# An antibody Fv against Immunity protein 51

The starting design was an antibody Fv set against a bacterial target, Immunity protein 51. All structures and effects on binding described here came from computation, with none measured in an experiment.

Target: MDYKNINKRIAPFTLLVFDEDPQKVRGSLIYYPDGEYRQEVFDTREDEGVEGNGYDWASLALVFLEEKMPELSDAIDFDPEGSMFCAYSSNVDALARFALGLKEFCDDIDTMKDLFSRAELD

Starting design: VH: QVQLVQSGAEVKKPGASVKVSCKASGYSFTYVGINWMRQAPGQGLEWMGWIETVNGGATYADKFQGRVTFTLDTSISTAYMELSRLRSDDTAVYYCARTNKTWPEYRSALDIWGQGTLVTVSS VL: DVVMTQSPLSLPVTLGQPASISCRSSQSLKRKGIKLKLHWYLQKPGQSPQLLIYLASNRASGVPDRFSGSGSGTDFTLKISRVEAEDVGVYYCMQKLHVPYTFGQGTKLEIK

Computed backbone of the complex, before any changes:
């Protein structure tokens, strides 16, 4: 899989691949929220304390995973911090497919708002 | 191969400031968090905050807000912690430690620690 | 702030015997879809802390398999199946979910 090409298609997300040990290939999908990219989605729940931080992005990404790409649920783990959204997988192909799907989903703000309305915040 | 090397011990008077350096080698300095902890003599560990190498964004524990500043010099892969208005109860060993934010095996853990810097505050 | 409470604080152990250290958080560290941000560190005499267990149950690189971690929610345990002389030091649990990140008070393991 050509991960450089995928990274061009998924901005502002970044896919990192760790393949120095061929028996321990791993991937990380990361994004540092800037308070601007798709912030209007998180603002729909501002009264619940939603800031659009890494935890809020993980909550949105989880509902996307469960509703739109449930076949990947066993492959994808989230480990955000307040400053960073992060998803991990030992199945880099699954993570790449997830990244492409998430990016397409984030290109549709109305669908993002709909799914985020169902996100569990804790 | 992967290291954090801190500056040497310091003796300060109350009211002064101290700046501790933490130089990284043997890895990319791009996607890590440099955390700062301290350990008073005979006591446990206390997290002071962290700085992100990607954007210089810093988070401070509320206890230290207003007295501590984290900075970076990415050209030499070095993080700095400056603590001002020192008091005698700031006497401690100060540690930097790395959060590797992109490696799945370490997932936010502090995987590499500096050797520590003793700061003694006495009148 | 989340308080991490370790038990016992002092742990004398005979060489070759098992040891167990408890860590309890004042708030749950369980969050839907997110790995447990609970880590264990060992500080050997005169040394910096070193990572021992990450995400509650995973051994860091180079850590012997006699060390294991378990738990979820508010209750976590570090076990050593057979204590060796090199295991002497102070063990700390740390939560990294709720800012400010906090350590337990430490458990000093000694050979008796």
């Amino acid at each position: 899989m050509d991960y450089k090409n995928i990274n061009k298609r998924i901005a502002p997300f970044t896919l990192l691949v760790f393949d120095e040990d061929p028996q321990k290939v791993r991937g990380s999908l990361i994004y540092y929220p800037d308070g601007e990219y798709r912030q209007e989605v998180f603002d729909t729940r501002e009264d619940e304390g939603v800031e659009g931080n890494g935890y809020d992005w993980a909550s949105l990404a989880l509902v996307f995973l469960e509703e739109k790409m449930p076949e990947l649920s066993d492959a994808i783990d989230f480990d955000p911090e307040g400053s960073m959204f992060c998803a991990y997988s030992s199945n880099v192909d699954a993570l790449a497919r997830f990244a492409l799907g998430l990016k397409e989903f984030c290109d549709d703000i109305d669908t993002m708002k709909d799914l985020f309305s169902r996100a569990e915040l804790d | 191969q992967v290291q954090l090397v801190q500056s040497g011990a310091e003796v300060k008077k109350p009211g002064a400031s101290v700046k501790v350096s933490c130089k990284a080698s043997g890895y990319s300095f791009t996607y890590v968090g440099i955390n700062w902890m301290r350990q008073a003599p005979g006591q446990g560990l206390e997290w002071m905050g962290w700085i992100e190498t990607v954007n210089g964004g810093a988070t401070y524990a509320d206890k230290f807000q207003g007295r501590v500043t984290f900075t970076l010099d990415t050209s030499i892969s070095t993080a700095y912690m400056e603590l001002s208005r020192l008091r005698s109860d700031d006497t401690a060993v100060y540690y930097c430690a790395r959060t590797n934010k992109t490696w799945p095996e370490y997932r936010s853990a502090l995987d590499i620690w500096g050797q520590g810097t003793l700061v003694t505050v006495s009148s | 702030d989340v308080v991490m409470t370790q038990s016992p604080l002092s742990l004398p152990v005979t060489l070759g015997q098992p040891a167990s250290i408890s860590c309890r958080s004042s708030q749950s560290l369980k969050r839907k879809g997110i790995k447990l941000k609970l880590h264990w560190y060992l500080q050997k005499p005169g040394q910096s802390p070193q990572l021992l267990i990450y995400l509650a149950s995973n051994r860091a690189s180079g850590v012997p398999d006699r060390f294991s971690g378990s738990g979820s929610g508010t209750d976590f345990t570090l076990k050593i199946s057979r204590v060796e002389a090199e295991d002497v030091g102070v063990y700390y649990c740390m939560q990294k979910l709720h800012v400010p990140y906090t350590f337990g008070q430490g458990t000093k393991l000694e050979i008796k």

Numbering runs sequentially along each chain. Binder residues are marked VH or VL, and unmarked residues belong to the target.

CDR-H3 lay across the target's strands, with VH T102 against L16 and F18, while CDR-H1 and CDR-H2 met Y32. CDR-L1 rested on Y55 and L62 and offered lysines to the acidic E66, D77, D79 and E120.

## 1. VL G33R + VL K35R

In CDR-L1, VL G33 grazed L62 and F78, and VL K35 formed a salt bridge with D77. Predicted binding was essentially unchanged, so the start remained the working design.

VL R33 took over the D77 bridge, while VL R35 turned to D79 and Y88. Losses elsewhere, including the hydrogen bond from VH K101 to S83, may have offset these gains.

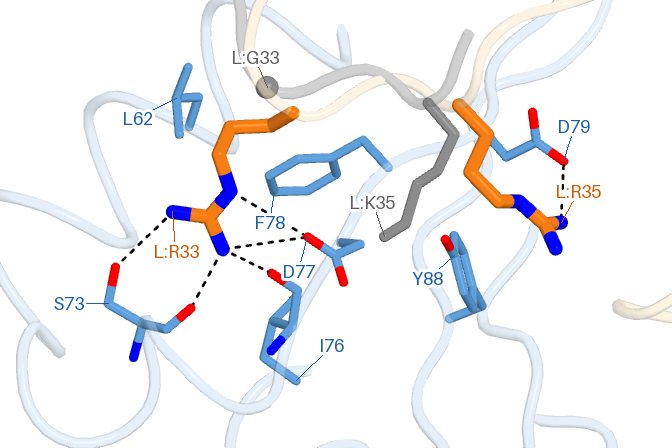
VL G33R + VL K35R near target L62, D77, D79 and Y88, with old side chains gray, new ones orange and target residues blue. Each close-up shows one of several predicted models, with close polar atoms joined by dashes; the discussion ignores those that don't recur across predictions.

## 2. VH K101N + VL R31G

VH K101 in CDR-H3 paired with E81, hydrogen-bonded to S83 and touched M84. VL R31 met Y55 and the L121 backbone. The mutant was predicted to bind far more weakly and was dropped.

It could not be placed reliably. Removing two long, positive side chains probably suited this acidic surface poorly, though their effects were not separated.

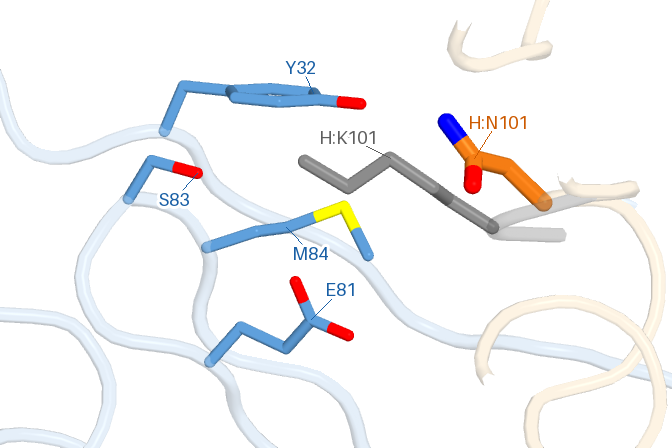
The VH K101N site with target E81, S83 and M84.

## 3. VH S108Y + VL I34L

VH S108 in CDR-H3 only brushed E81, while VL I34 lay against Y55 and P80. Far weaker binding was predicted, and neither change was kept.

No dependable structure emerged to explain this. Tyrosine's bulk or leucine's different branching could have disturbed the fit.

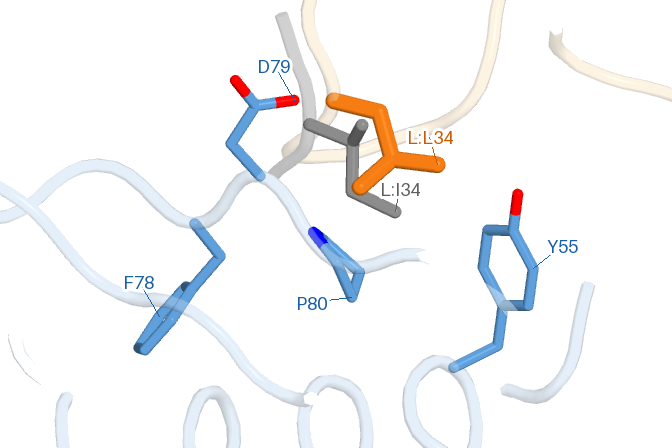
The VL I34L site with target Y55 and P80.

## 4. VH T102V

VH T102 touched L16 and F18, and its backbone hydrogen-bonded to target S28. This mutant was predicted to bind more tightly and became the working design.

Valine kept those contacts and added I30. It has threonine's shape with a methyl replacing the hydroxyl, which likely suited this hydrophobic patch.

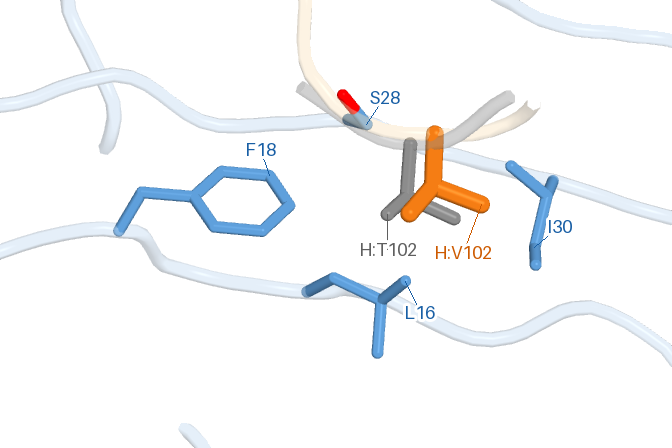
VH T102V among target L16, F18, S28 and I30.

## 5. VH W50Y

VH W50 in CDR-H2 rested against E81. The prediction hardly moved, and tryptophan stayed.

Tyrosine instead touched S83 and hydrogen-bonded to its backbone, while hydrogen bonds to Y32 and D79 were lost elsewhere. The trade appeared roughly even.

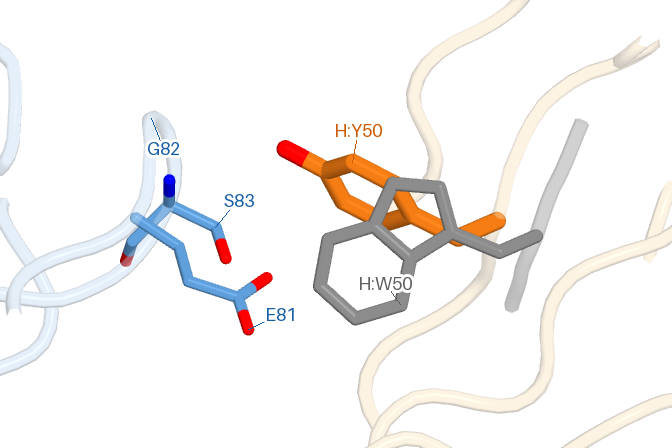
VH W50Y beside target E81, G82 and S83.

## 6. VH V102M

VH V102 contacted L16, F18 and I30. With methionine, the Fv was predicted to bind more weakly, so valine was retained.

Only the F18 contact survived, and the backbone bond to target S28 disappeared. The longer side chain probably could not settle into the same space.

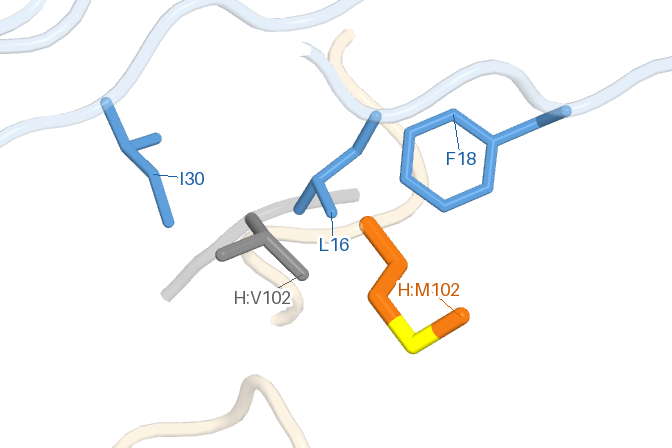
VH V102M with target L16, F18 and I30.

## 7. VH E52D + VH P104F

VH E52 in CDR-H2 hydrogen-bonded to Y32 and S83, and VH P104 in CDR-H3 touched F18, R26 and Y88. Tighter binding was predicted, and both changes joined VH T102V in the working design.

VH D52 lay against Y32 and kept that hydrogen bond, while VH F104 spanned R26, Y88, S89 and S90. A shorter acid, a broader ring or a freer backbone might each have helped, but this mutant alone could not distinguish them.

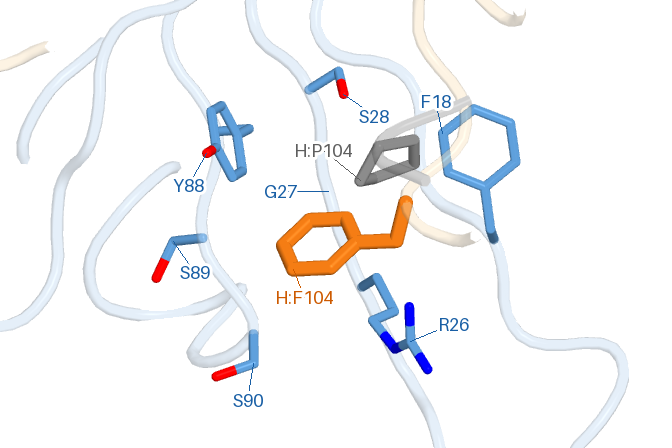
VH P104F near target F18, R26, Y88, S89 and S90.

## 8. VH V102L

VH V102 now touched L16, F18 and M84, still bonding to target S28. The leucine mutant was predicted to bind far more weakly and was discarded.

Leucine reached L16 and F18 but lost M84 and the backbone bond. Together with methionine, it suggested that the site favored a compact, beta-branched shape, which threonine and valine share.

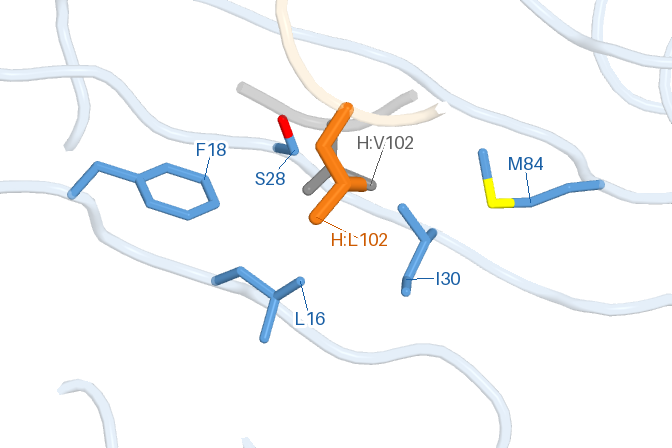
VH V102L among target L16, F18, S28 and M84.

## 9. VH D52S

VH D52 touched Y32 and hydrogen-bonded to it. Predicted binding weakened sharply with serine, so aspartate remained.

Serine kept both interactions, so its own contacts did not explain the drop. Contacts from VH Y31 to I30, VH W50 to E81 and VH V102 to L16 vanished as others appeared, hinting that an acid here helped position the loops.

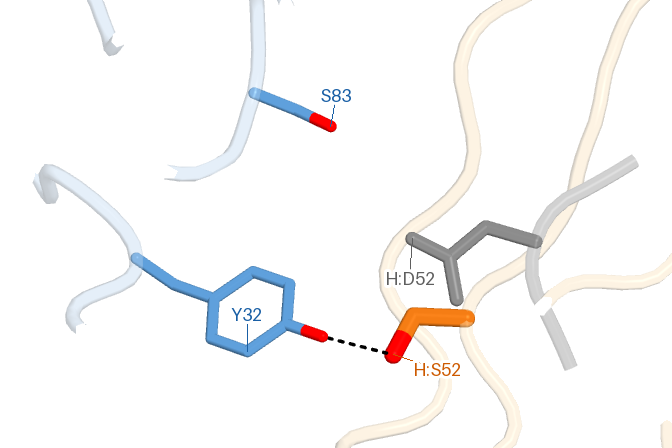
VH D52S beside target Y32 and S83.

## 10. VH S28T + VL K37R

VH S28 in CDR-H1 had no persistent target contact. VL K37 in CDR-L1 paired with D79 and hydrogen-bonded to the P80 backbone. The mutant was predicted to bind more tightly, and both changes entered the working design.

VL R37 preserved both interactions and added a hydrogen bond to Y55, while VH T28 stayed disengaged. Arginine's extra hydrogen-bond donors offered a plausible explanation, although neither change was tested alone.

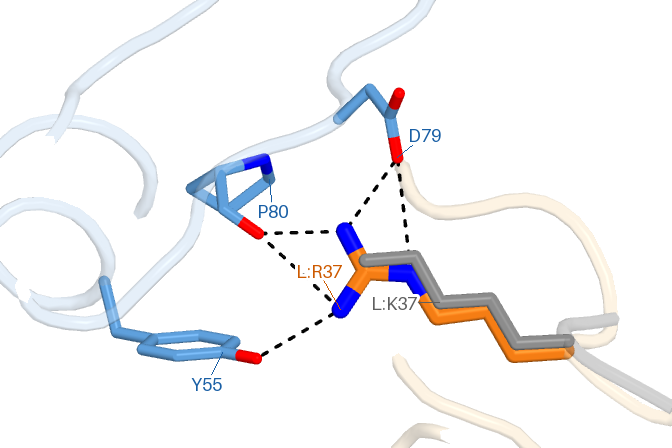
VL K37R with target Y55, D79 and P80.

## 11. VH S108T + VL K32N

VH S108 skimmed D79, whereas VL K32 lay on L62 and bridged to E66 and E120. Weaker binding was predicted, and the pair was set aside.

VH T108 remained marginal, and VL N32 made just a hydrogen bond to E120. Losing lysine's charge and reach may have mattered, though the VH change could have contributed.

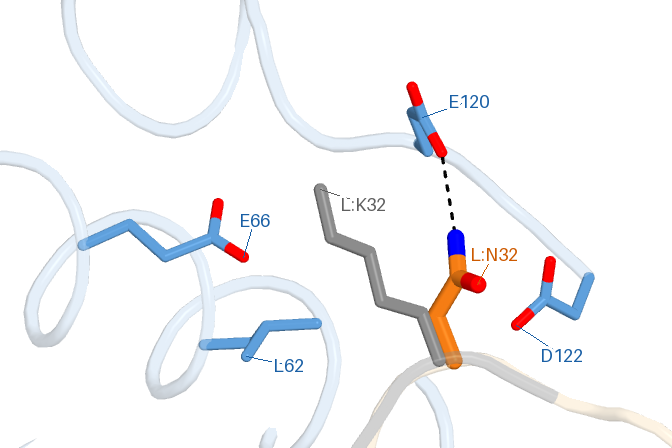
VL K32N near target L62, E66 and E120.

## 12. VH F104S

VH F104 covered R26, Y88 and S90. The serine mutant was predicted to bind about as tightly, and the working design kept phenylalanine.

Serine scarcely reached R26, but the neighboring VH W103 backbone gained a hydrogen bond to it. Either that compensated, or the ring's contacts had contributed little.

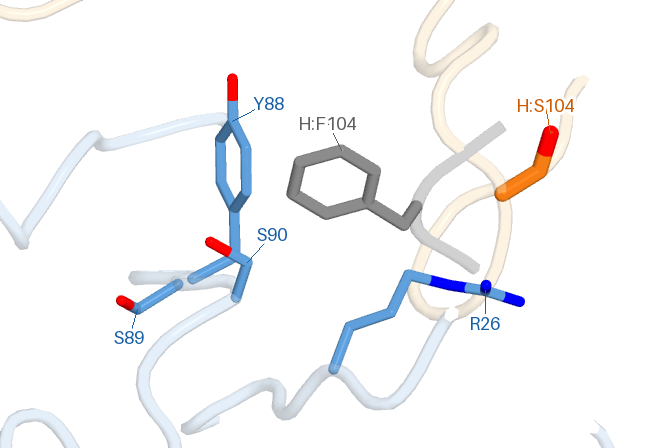
VH F104S beside target R26, Y88 and S90.

## 13. VH E105W + VL R31F

VH E105 in CDR-H3 formed a salt bridge with R26, and VL R31 touched Y55 and D122. Modelled binding was far weaker, and both changes were abandoned.

The mutant's position on the target was uncertain. Bulky, neutral rings may have spoiled the charge matching at either site.

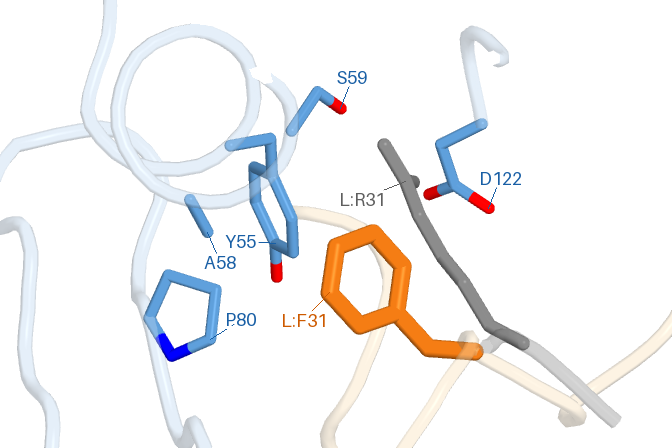
The VL R31F site with target Y55 and D122.

## 14. VH F104P

This change restored the original proline in place of VH F104, which contacted R26, Y88 and S90. The mutant was predicted to bind far more weakly, so phenylalanine stayed.

Proline still touched F18, R26 and Y88. Since serine was tolerated with little contact, proline's constrained backbone was the likelier problem. Its removal may also have contributed to the gain in mutant 7.

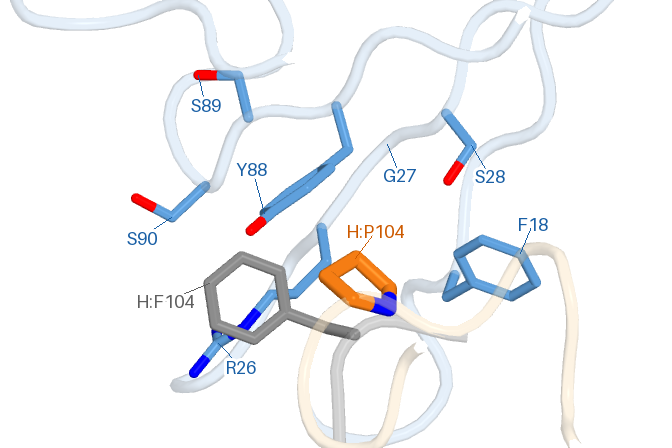
VH F104P near target F18, R26, Y88 and S90.

## 15. VH N55F + VH E105Q

VH N55 in CDR-H2 leaned on Y32, and VH E105 paired with R26. The prediction was for much weaker binding, leaving the working design unchanged.

No trustworthy arrangement of the complex was found. Crowding at Y32 or loss of the charge facing R26 were both possible causes.

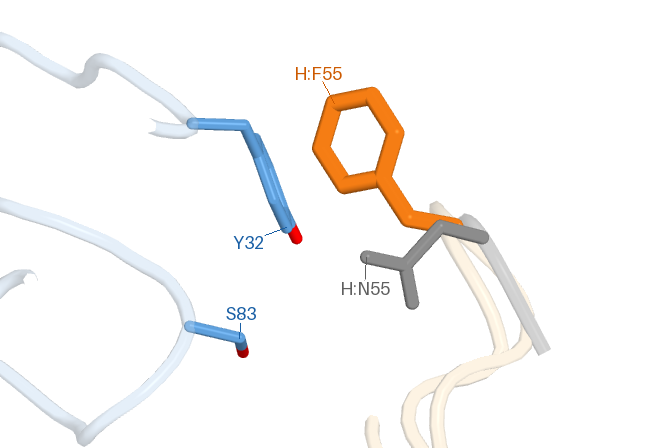
VH N55F, laid onto the earlier design's pose, beside target Y32 and S83.

## The final design and what the target favored

The best design carried VH S28T + VH E52D + VH T102V + VH P104F + VL K37R. It was predicted to bind far more tightly than the start, with a confidently modelled interface.

Final design: VH: QVQLVQSGAEVKKPGASVKVSCKASGYTFTYVGINWMRQAPGQGLEWMGWIDTVNGGATYADKFQGRVTFTLDTSISTAYMELSRLRSDDTAVYYCARTNKVWFEYRSALDIWGQGTLVTVSS VL: DVVMTQSPLSLPVTLGQPASISCRSSQSLKRKGIKLRLHWYLQKPGQSPQLLIYLASNRASGVPDRFSGSGSGTDFTLKISRVEAEDVGVYYCMQKLHVPYTFGQGTKLEIK

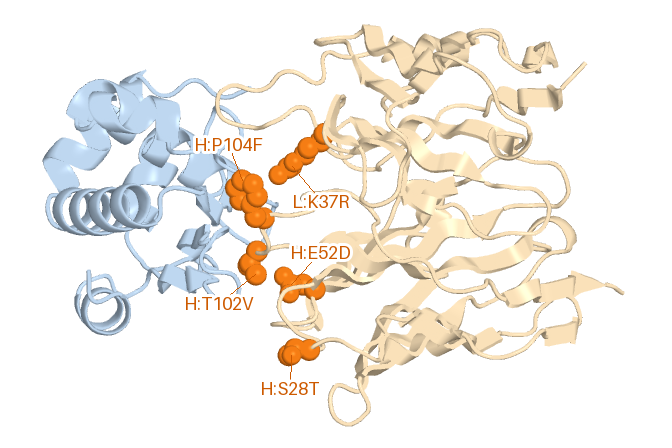
The final complex, with the target pale blue, the binder pale orange and side chains that differ from the start as orange spheres.

The predictions favored a compact hydrophobic contact supported by matched charges. Valine suited VH 102, against L16, F18 and M84, while the longer leucine and methionine did not. VH 104 accepted phenylalanine or serine but disfavored proline, and VH 52, beside Y32, favored aspartate over serine.

The best model met the target's acids with positive side chains: VH K101 at E81, VL K32 at E66 and E120, VL K35 at D77, and VH R107 and VL R37 at D79. VH E105 supplied the opposite charge for R26. The predictions argued against neutralizing VH 101, VH 105, VL 31 or VL 32, although that evidence came entirely from paired changes.